The target is a CSN8/PSMD8/EIF3K domain-containing protein from Pleistophoridae.

Target sequence: MKTSEIENIENKCIESMRNNDLEQFQYNFNMVKHQYNTTKTSVSTFVKACELMILLSTDFLAYLYFLETLDYEDINNEHIMFVLGIERLMTEENVALINQQLGKYKEWDGCIRSIIKALESKDSRFKMEQINVAAEPAEHSPLQTIKDCILFSKNFNKI

Starting minibinder sequence: MLTEEQKKLLRKLINAIKEQGKITGNSEYDKFYKRALKIYQTGRAFKVNFIYFARDLEEFLAQ

Folding the sequences together gives this model.
């Protein structure tokens, strides 16, 4: 697919979000999503962020699978970071702070309102399950352990 | 799909965050506990979610 054809479809995705037409967004996104393995445009990361926002509001497992497909250039993008911020607030069940995010990206207000409604109705797709995590013998204080784990994790993330 | 090293790291963090929250009485540790537990339970998107979790936690500790 030519870059100009990709840009045309991406513009239709963006227009669909402005019109709160998620079905039309998904139709156009499904036509372009496979091109992202080889081609990026100036709006590709924003279109990916739109897909993440829709999935976060509708299908949390699909959200996680798509999130894994992001490259490291996408990770630090402001739009991607905003969506990750909403997911964090959902985990904390902080409806008040989620409400405060309305209006920053008007294209996403519909999705954010859907998330708020689901949290207020205690929809099971957003519930955290209590599980037992095996106790580890502690050689150091909890605070020192936290600091050591953070330092150790930086060796995983060096690239 | 967490590696064994990632699982061990998360178990250590989850337990330490829970204990530090008890010691300090600071409810912000409960938020970090929930985030770490979700990464551990889902086992998906570790690279993205852990990076932001670790940055936020480090910033919190520096206050």
């Amino acid at each position: 697919m030519k870059t100009s054809e990709i840009e045309n479809i991406e513009n239709k995705c963006i227009e669909s979000m402005r019109n709160n037409d998620l079905e039309q967004f998904q139709y156009n996104f499904n036509m372009v999503k496979h091109q992202y393995n080889t081609t990026k445009t100036s709006v590709s990361t924003f279109v990916k962020a739109c897909e993440l926002m829709i999935l976060l509001s509708t299908d949390f497992l699909a959200y996680l699978y798509f999130l894994e497909t992001l490259d490291y250039e996408d990770i630090n993008n402001e739009h991607i970071m905003f969506v990750l911020g909403i997911e964090r607030l959902m985990t904390e069940e902080n409806v008040a702070l989620i409400n405060q995010q309305l209006g920053k990206y008007k294209e996403w207000d519909g999705c954010i309102r859907s998330i708020i409604k689901a949290l207020e109705s205690k929809d099971s797709r957003f519930k955290m399950e209590q599980i037992n995590v095996a106790a580890e013998p502690a050689e150091h204080s909890p605070l020192q352990t936290i600091k050591d784990c953070i330092l150790f994790s930086k060796n995983f993330n060096k690239i | 799909m967490l590696t064994e090293e990632q699982k061990k790291l998360l178990r250590k963090l989850i337990n330490a965050i829970k204990e530090q929250g008890k010691i300090t009485g600071n409810s912000e540790y409960d938020k970090f506990y929930k985030r770490a537990l979700k990464i551990y339970q889902t086992g998906r998107a570790f690279k993205v979610n852990f990076i932001y979790f670790a940055r936020d936690l480090e910033e919190f500790l520096a206050q």

All structures and effects described here come from computational prediction, and no binding has been measured.

The first design changes Q to F at position 20, in binder helix 1, and is predicted to be neutral. The glutamine hydrogen-bonds to the backbone of target L143 and lies against L143 and I146. Phenylalanine gives up the bond but keeps both nonpolar contacts and adds target P142, which may be an even exchange. The starting sequence remains the parent, the best design so far, on which the next edit is made.

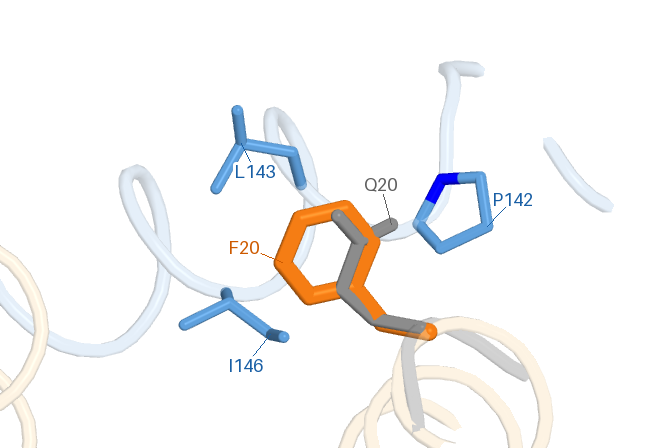
Q to F at position 20 beside target P142, L143 and I146, with the old side chain in gray, the new one in orange and target residues in blue. Dashes in these pictures mark polar contacts in a single prediction; the text goes by what most predictions agree on, which may be fewer bonds.

Changing N to S at position 15, also in helix 1, leaves predicted affinity about the same. The asparagine hydrogen-bonds to the backbone of target A134, whereas the shorter serine only grazes A134, A135 and E136. That bond to a target loop appears dispensable, and the parent is kept.

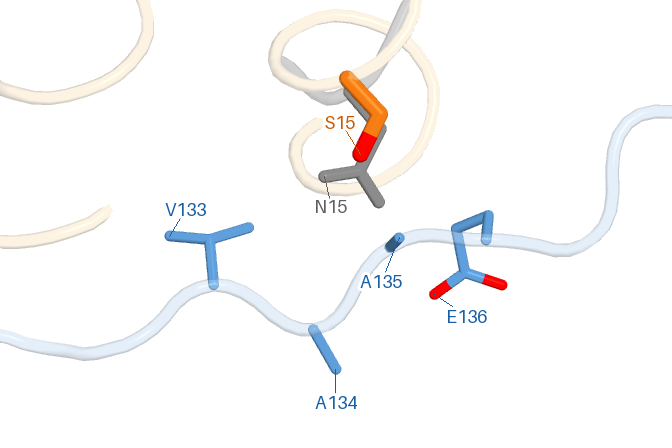
N to S at position 15, with target V133, A134, A135 and E136.

With E to Y at position 58, in helix 3, the modelled interface neither improves nor deteriorates. Tyrosine retains the contact with target I150 but cannot form the salt bridge to target K154. Either the ion pair contributes little or the ring compensates for it. The edit is not adopted.

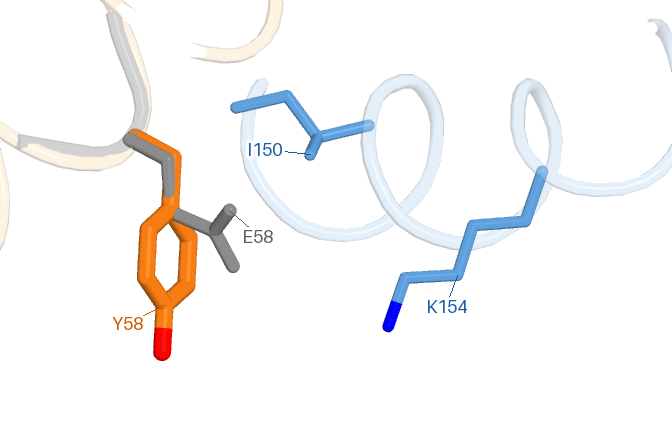
E to Y at position 58, with target I150 and K154.

The next design combines E to N at position 5 with R to T at position 44 and is predicted to bind far worse. In helix 1, binder N5 loses the contact that glutamate made with target F156. In the loop between helices 2 and 3, binder T44 still meets target L64 and Y65, but the salt bridge to E68 is gone. Either loss could contribute, and both edits are dropped.

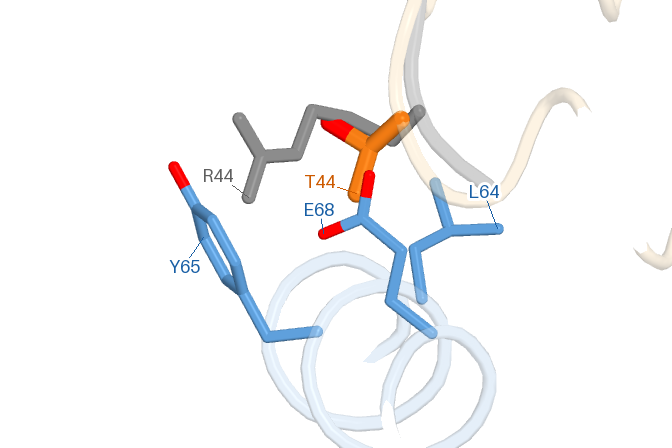
R to T at position 44, with target L64, Y65 and E68.

D to P at position 56 is predicted to impair binding and is discarded. Both residues make only marginal contact with target R88, although binder K12 loses its contact with target C149. Proline lacks a backbone amide hydrogen and may distort helix 3, and it also removes a negative charge near the arginine.

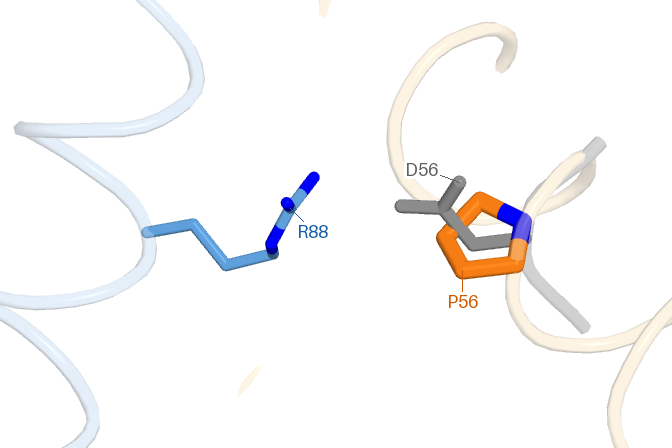
D to P at position 56, with target R88.

Pairing K to E at position 31 with Q to E at position 41, both in helix 2, is predicted to be strongly deleterious. In the parent, binder K31 rests against target E92, while binder Q41 contacts target I131 and hydrogen-bonds to the backbone of E129. The variant cannot be placed reliably on the target, so its contacts are unknown. Repulsion between the new carboxylates and nearby target glutamates is plausible, but the edits cannot be separated, and neither is retained.

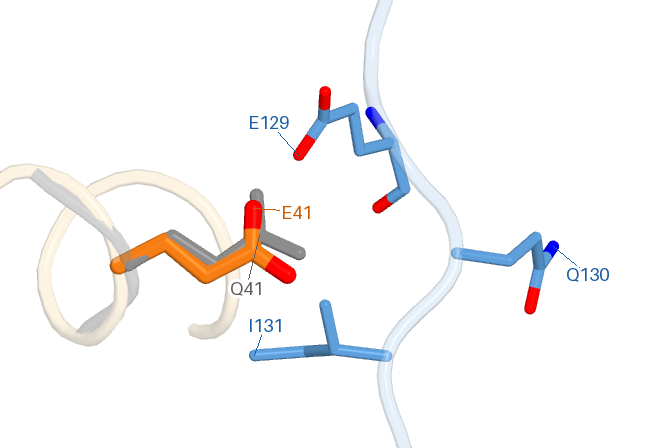
Q to E at position 41, with the variant overlaid on the parent's pose near target E129, Q130 and I131.

Predicted affinity is much lower after K to E at position 34, another helix 2 site. The lysine lies just within reach of target T91, E92 and M128, and the variant has no dependable binding geometry. Reversing the charge near E92 may be the cause, which would mean that even a peripheral residue can matter electrostatically. The lysine stays.

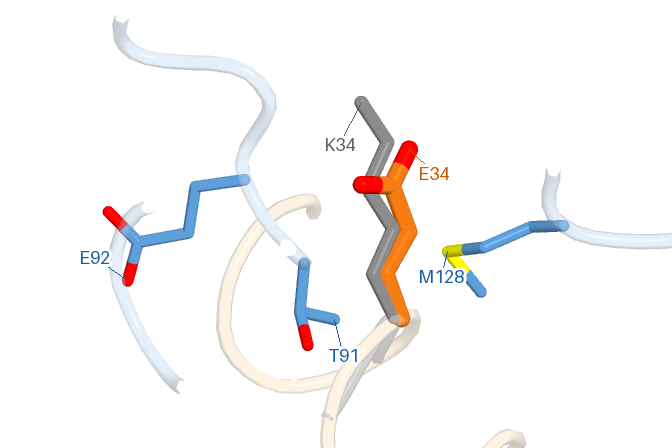
K to E at position 34, with the variant overlaid on the parent's pose near target T91, E92 and M128.

When A changes to Y at position 45, in the loop after helix 2, the modelled interface deteriorates sharply. Alanine sits against target L67, and its backbone hydrogen-bonds to target E68. Tyrosine loses both interactions and instead bonds to target N157, while binder V48 and K12 separate from target L84 and C149, respectively. The ring is probably too large for the site, and the edit is rejected.

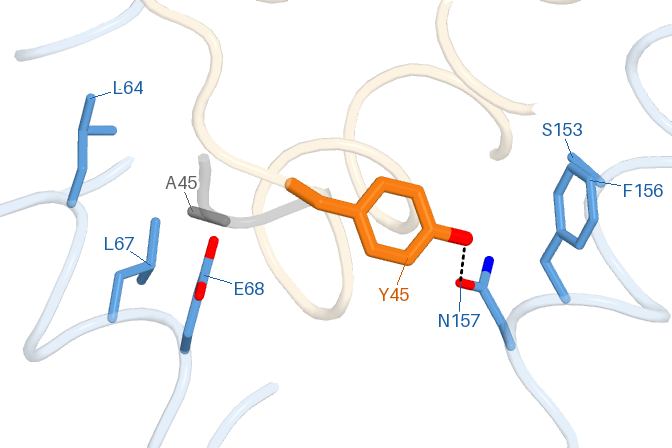
A to Y at position 45, with target L64, L67, E68, S153, F156 and N157.

A design carrying K to E at position 34 together with R to Q at position 55 is predicted to bind far worse than the parent. Binder R55, in helix 3, only brushes target N76 in the parent, and the variant's placement is again uncertain. The edit at position 34 has a similar effect alone, so little can be learned about Q55. Neither edit goes forward.

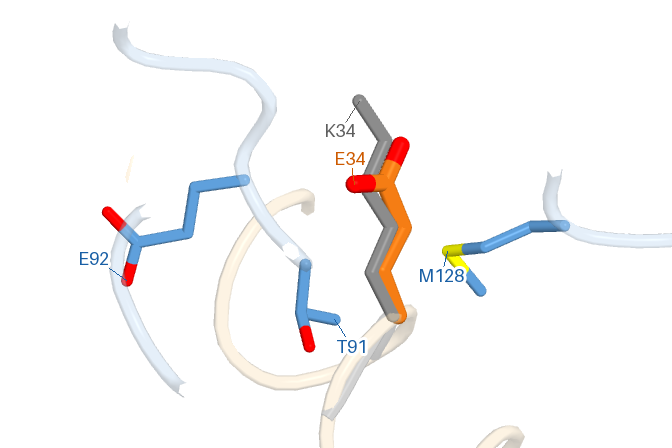
K to E at position 34, with the double variant overlaid on the parent's pose near target T91, E92 and M128.

K to W at position 47, early in helix 3, has no appreciable effect on predicted binding. The lysine has no persistent partner, whereas tryptophan reaches target F156 and N157. Binder Y52 meanwhile stops leaning on target I75, which may offset the gain. The parent is unchanged.

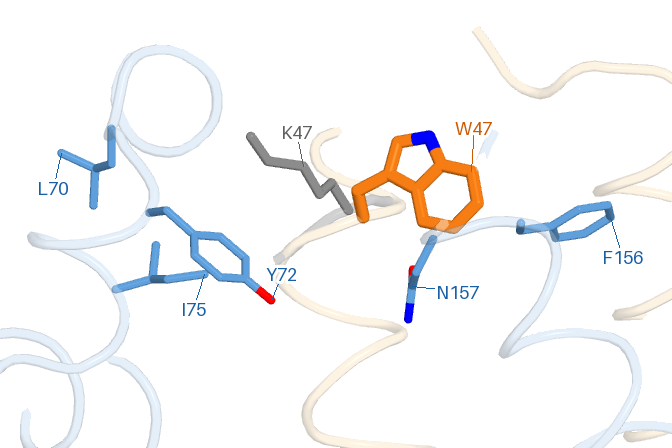
K to W at position 47, with target L70, Y72, I75, F156 and N157.

Y to F at position 52, in helix 3, is predicted to be beneficial. Tyrosine hydrogen-bonds to the backbone of target I75 and contacts I75, M81 and L84, while phenylalanine keeps only L84. The contacts do not explain the gain, although removing the hydroxyl may let the ring settle more comfortably on a largely nonpolar surface. This design becomes the parent.

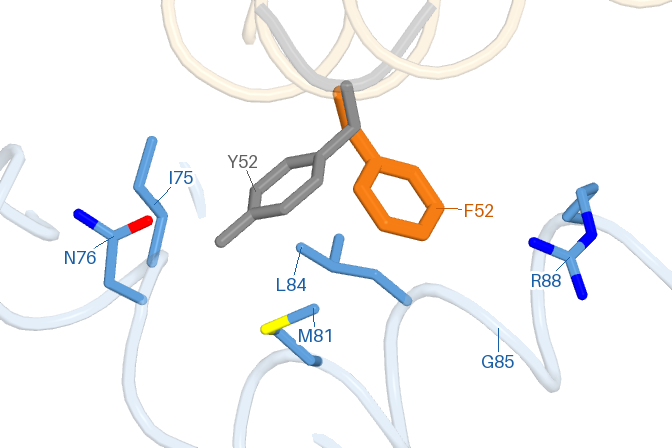
Y to F at position 52, with target I75, N76, M81, L84, G85 and R88.

On this background, Y to M at position 40, in helix 2, is predicted to be neutral. Methionine does not maintain the tyrosine's contact with target I131, while binder A45 gains one with target E68. Binder L37 and Q41 also meet I131 in the starting design, which may make the ring expendable. The edit is set aside.

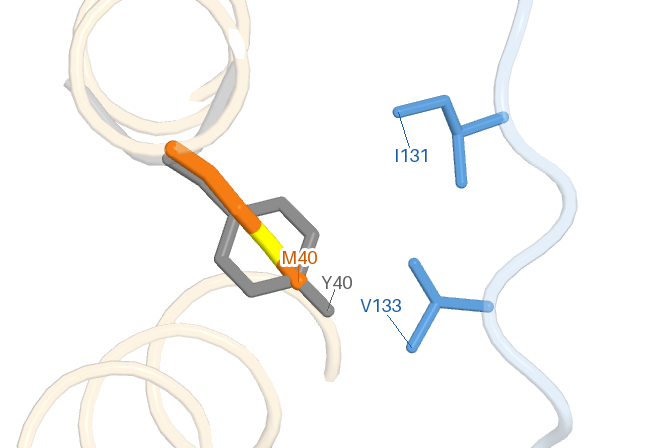
Y to M at position 40, with target I131 and V133.

R to Q at position 44, combined with V to I at position 48, gives about the same predicted affinity as the parent. Binder Q44 keeps target L64 and Y65 but loses E68, which the arginine touches without a salt bridge in this parent. In helix 3, binder I48 keeps target L67 and I75 and trades L84 for L70 and Y72. Both edits may be tolerated, or their effects may cancel, and neither is kept.

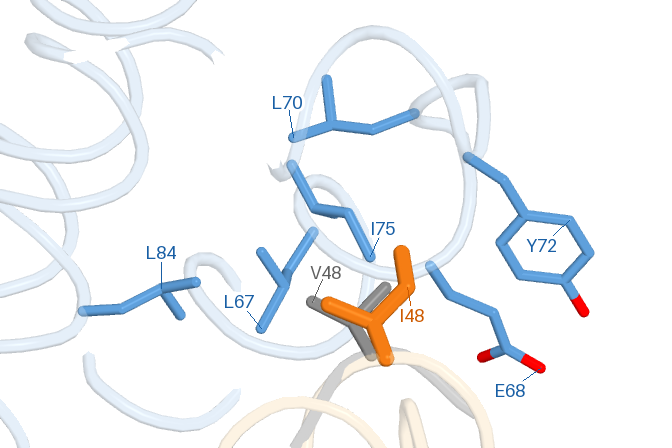
V to I at position 48, with target L67, E68, L70, Y72, I75 and L84.

The modelled interface improves with K to R at position 38, in helix 2. Both side chains lie against target F60, T91 and M128, but the hydrogen bond moves from T91 to the backbone of target F126. Arginine's longer reach and broad guanidinium group may fit this site better. Elsewhere, binder N49 gains a hydrogen bond to target E87, while binder Q41 and R55 lose their links to target M128 and N76. The edit joins F52 in the new parent.

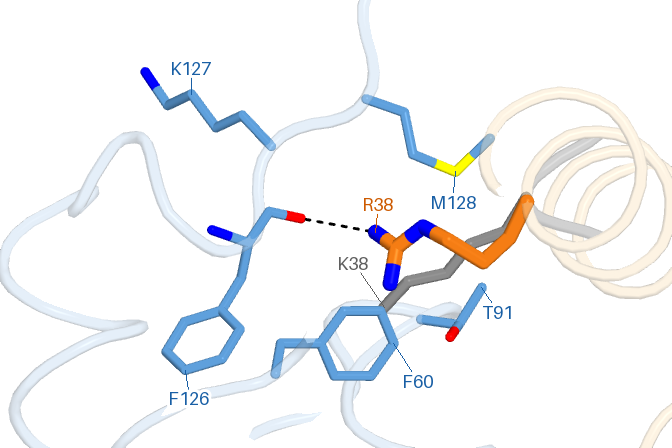
K to R at position 38, with target F60, T91, F126, K127 and M128.

At the same site, R to P at position 38 is predicted to impair binding severely. Proline touches target F126 but loses the hydrogen bond and the contacts with target F60, T91 and M128. It probably both vacates the site and strains helix 2, so the arginine is retained.

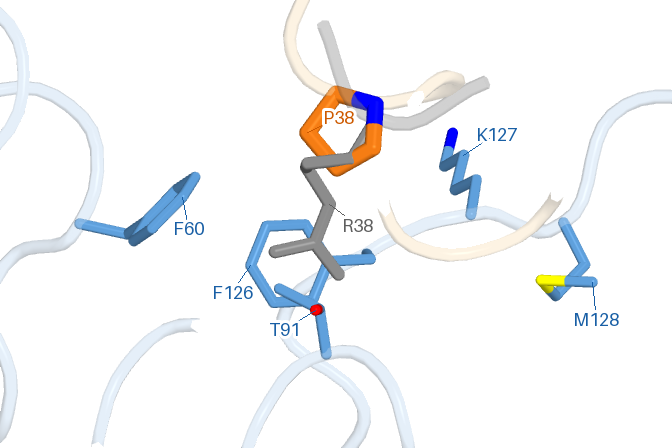
R to P at position 38, with target F60, T91, F126, K127 and M128.

Predicted affinity is lower when E to Y at position 19 accompanies R to I at position 44. In helix 1, binder Y19 contacts target P142 just as the glutamate does. Binder I44 stays against target L64 and Y65 but forfeits the salt bridge that the arginine forms with E68 in this parent. The design containing Q44 lacks that bridge without a penalty, so the branched shape shared by isoleucine and threonine may also matter, although neither is tested alone. Both edits are discarded.

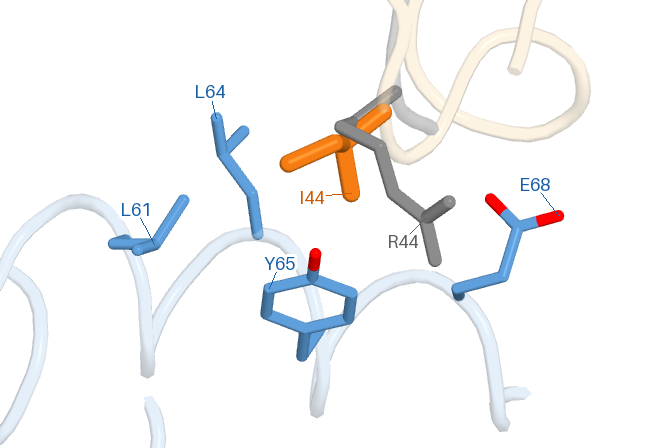
R to I at position 44, with target L61, L64, Y65 and E68.

N to D at position 49, in helix 3, is predicted to be highly deleterious. The asparagine hydrogen-bonds to target E87, and with aspartate the binder has no well-defined position on the target. Because the two side chains are nearly the same size, repulsion from E87 is the likely explanation. The parent stands.

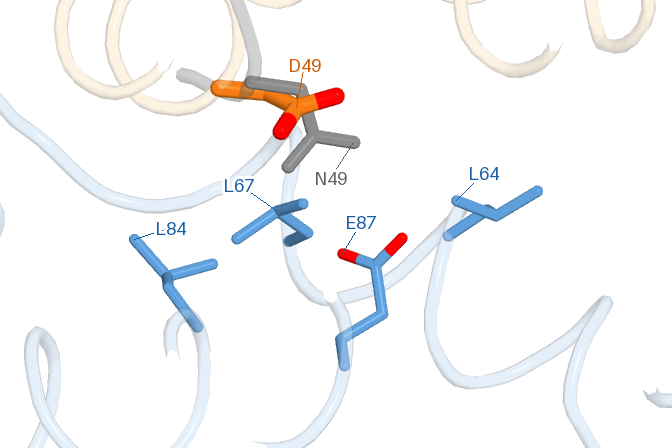
N to D at position 49, with target L64, L67, L84 and E87.

A design with N to R at position 49 and F to H at position 60 is predicted to bind better. Binder R49 replaces the hydrogen bond to target E87 with a salt bridge and extends along target L64 and L67. Binder position 60, in helix 3, has no lasting target contact with either side chain. Elsewhere, binder L9, F46 and K47 gain target F152, I159 and F156, respectively, while binder E5, Q6 and K12 lose contacts. A favorable charge at position 49 fits the aspartate result, but a contribution from H60 cannot be excluded. Both edits are carried forward.

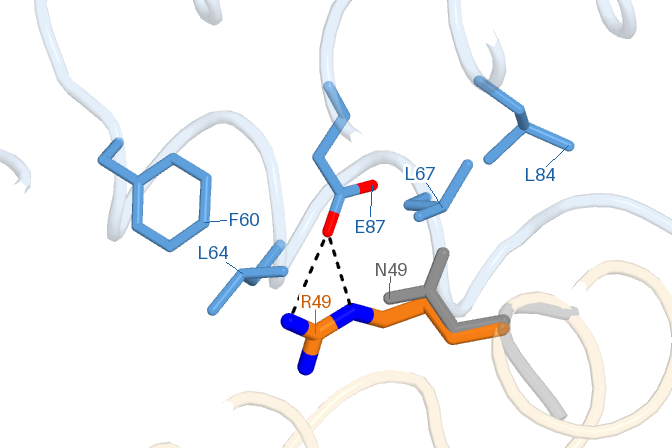
N to R at position 49, with target F60, L64, L67, L84 and E87.

This last design is the best overall. It carries R38, R49, F52 and H60, has a confidently modelled interface, and is predicted to bind far better than the starting minibinder.

Final sequence: MLTEEQKKLLRKLINAIKEQGKITGNSEYDKFYKRALRIYQTGRAFKVRFIFFARDLEEHLAQ

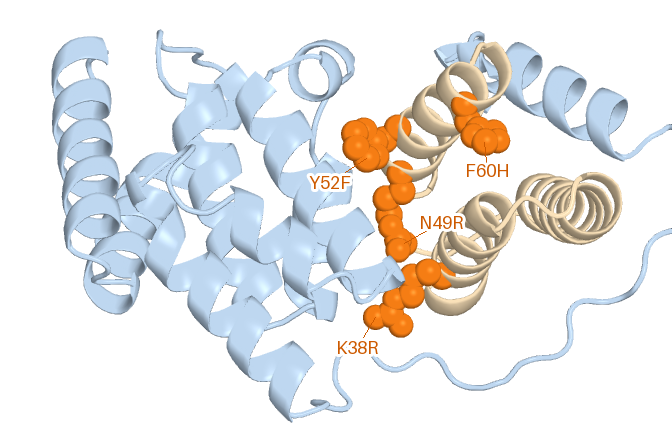
The final complex, with the target in pale blue, the binder in pale orange and the side chains that differ from the start as orange spheres.

The predictions favor a binder that covers the target's nonpolar patches and presents positive charge to its glutamates. The clearest preferences are arginine at binder position 38, against target F60, T91 and M128, and phenylalanine at position 52, against target L84 and G85. Arginine at position 49, facing target E87, is also favored, though it is only assessed together with H60. Lysine suits position 34, near target E92. In the binder loop, a small residue fits position 45 beside target L67, and a long polar one appears suitable at position 44.

Binder L9, L13, I17, L57 and L61 supply further nonpolar contact along the target helix from L143 to F152, although none of them is varied. Positions 15, 20, 40, 47 and 58 each accept a substitution with little predicted effect. The predictions disfavor acidic residues at binder positions 34 and 49, and at 31 and 41 in combination, as well as a bulky ring at 45 and proline at the helical positions 38 and 56.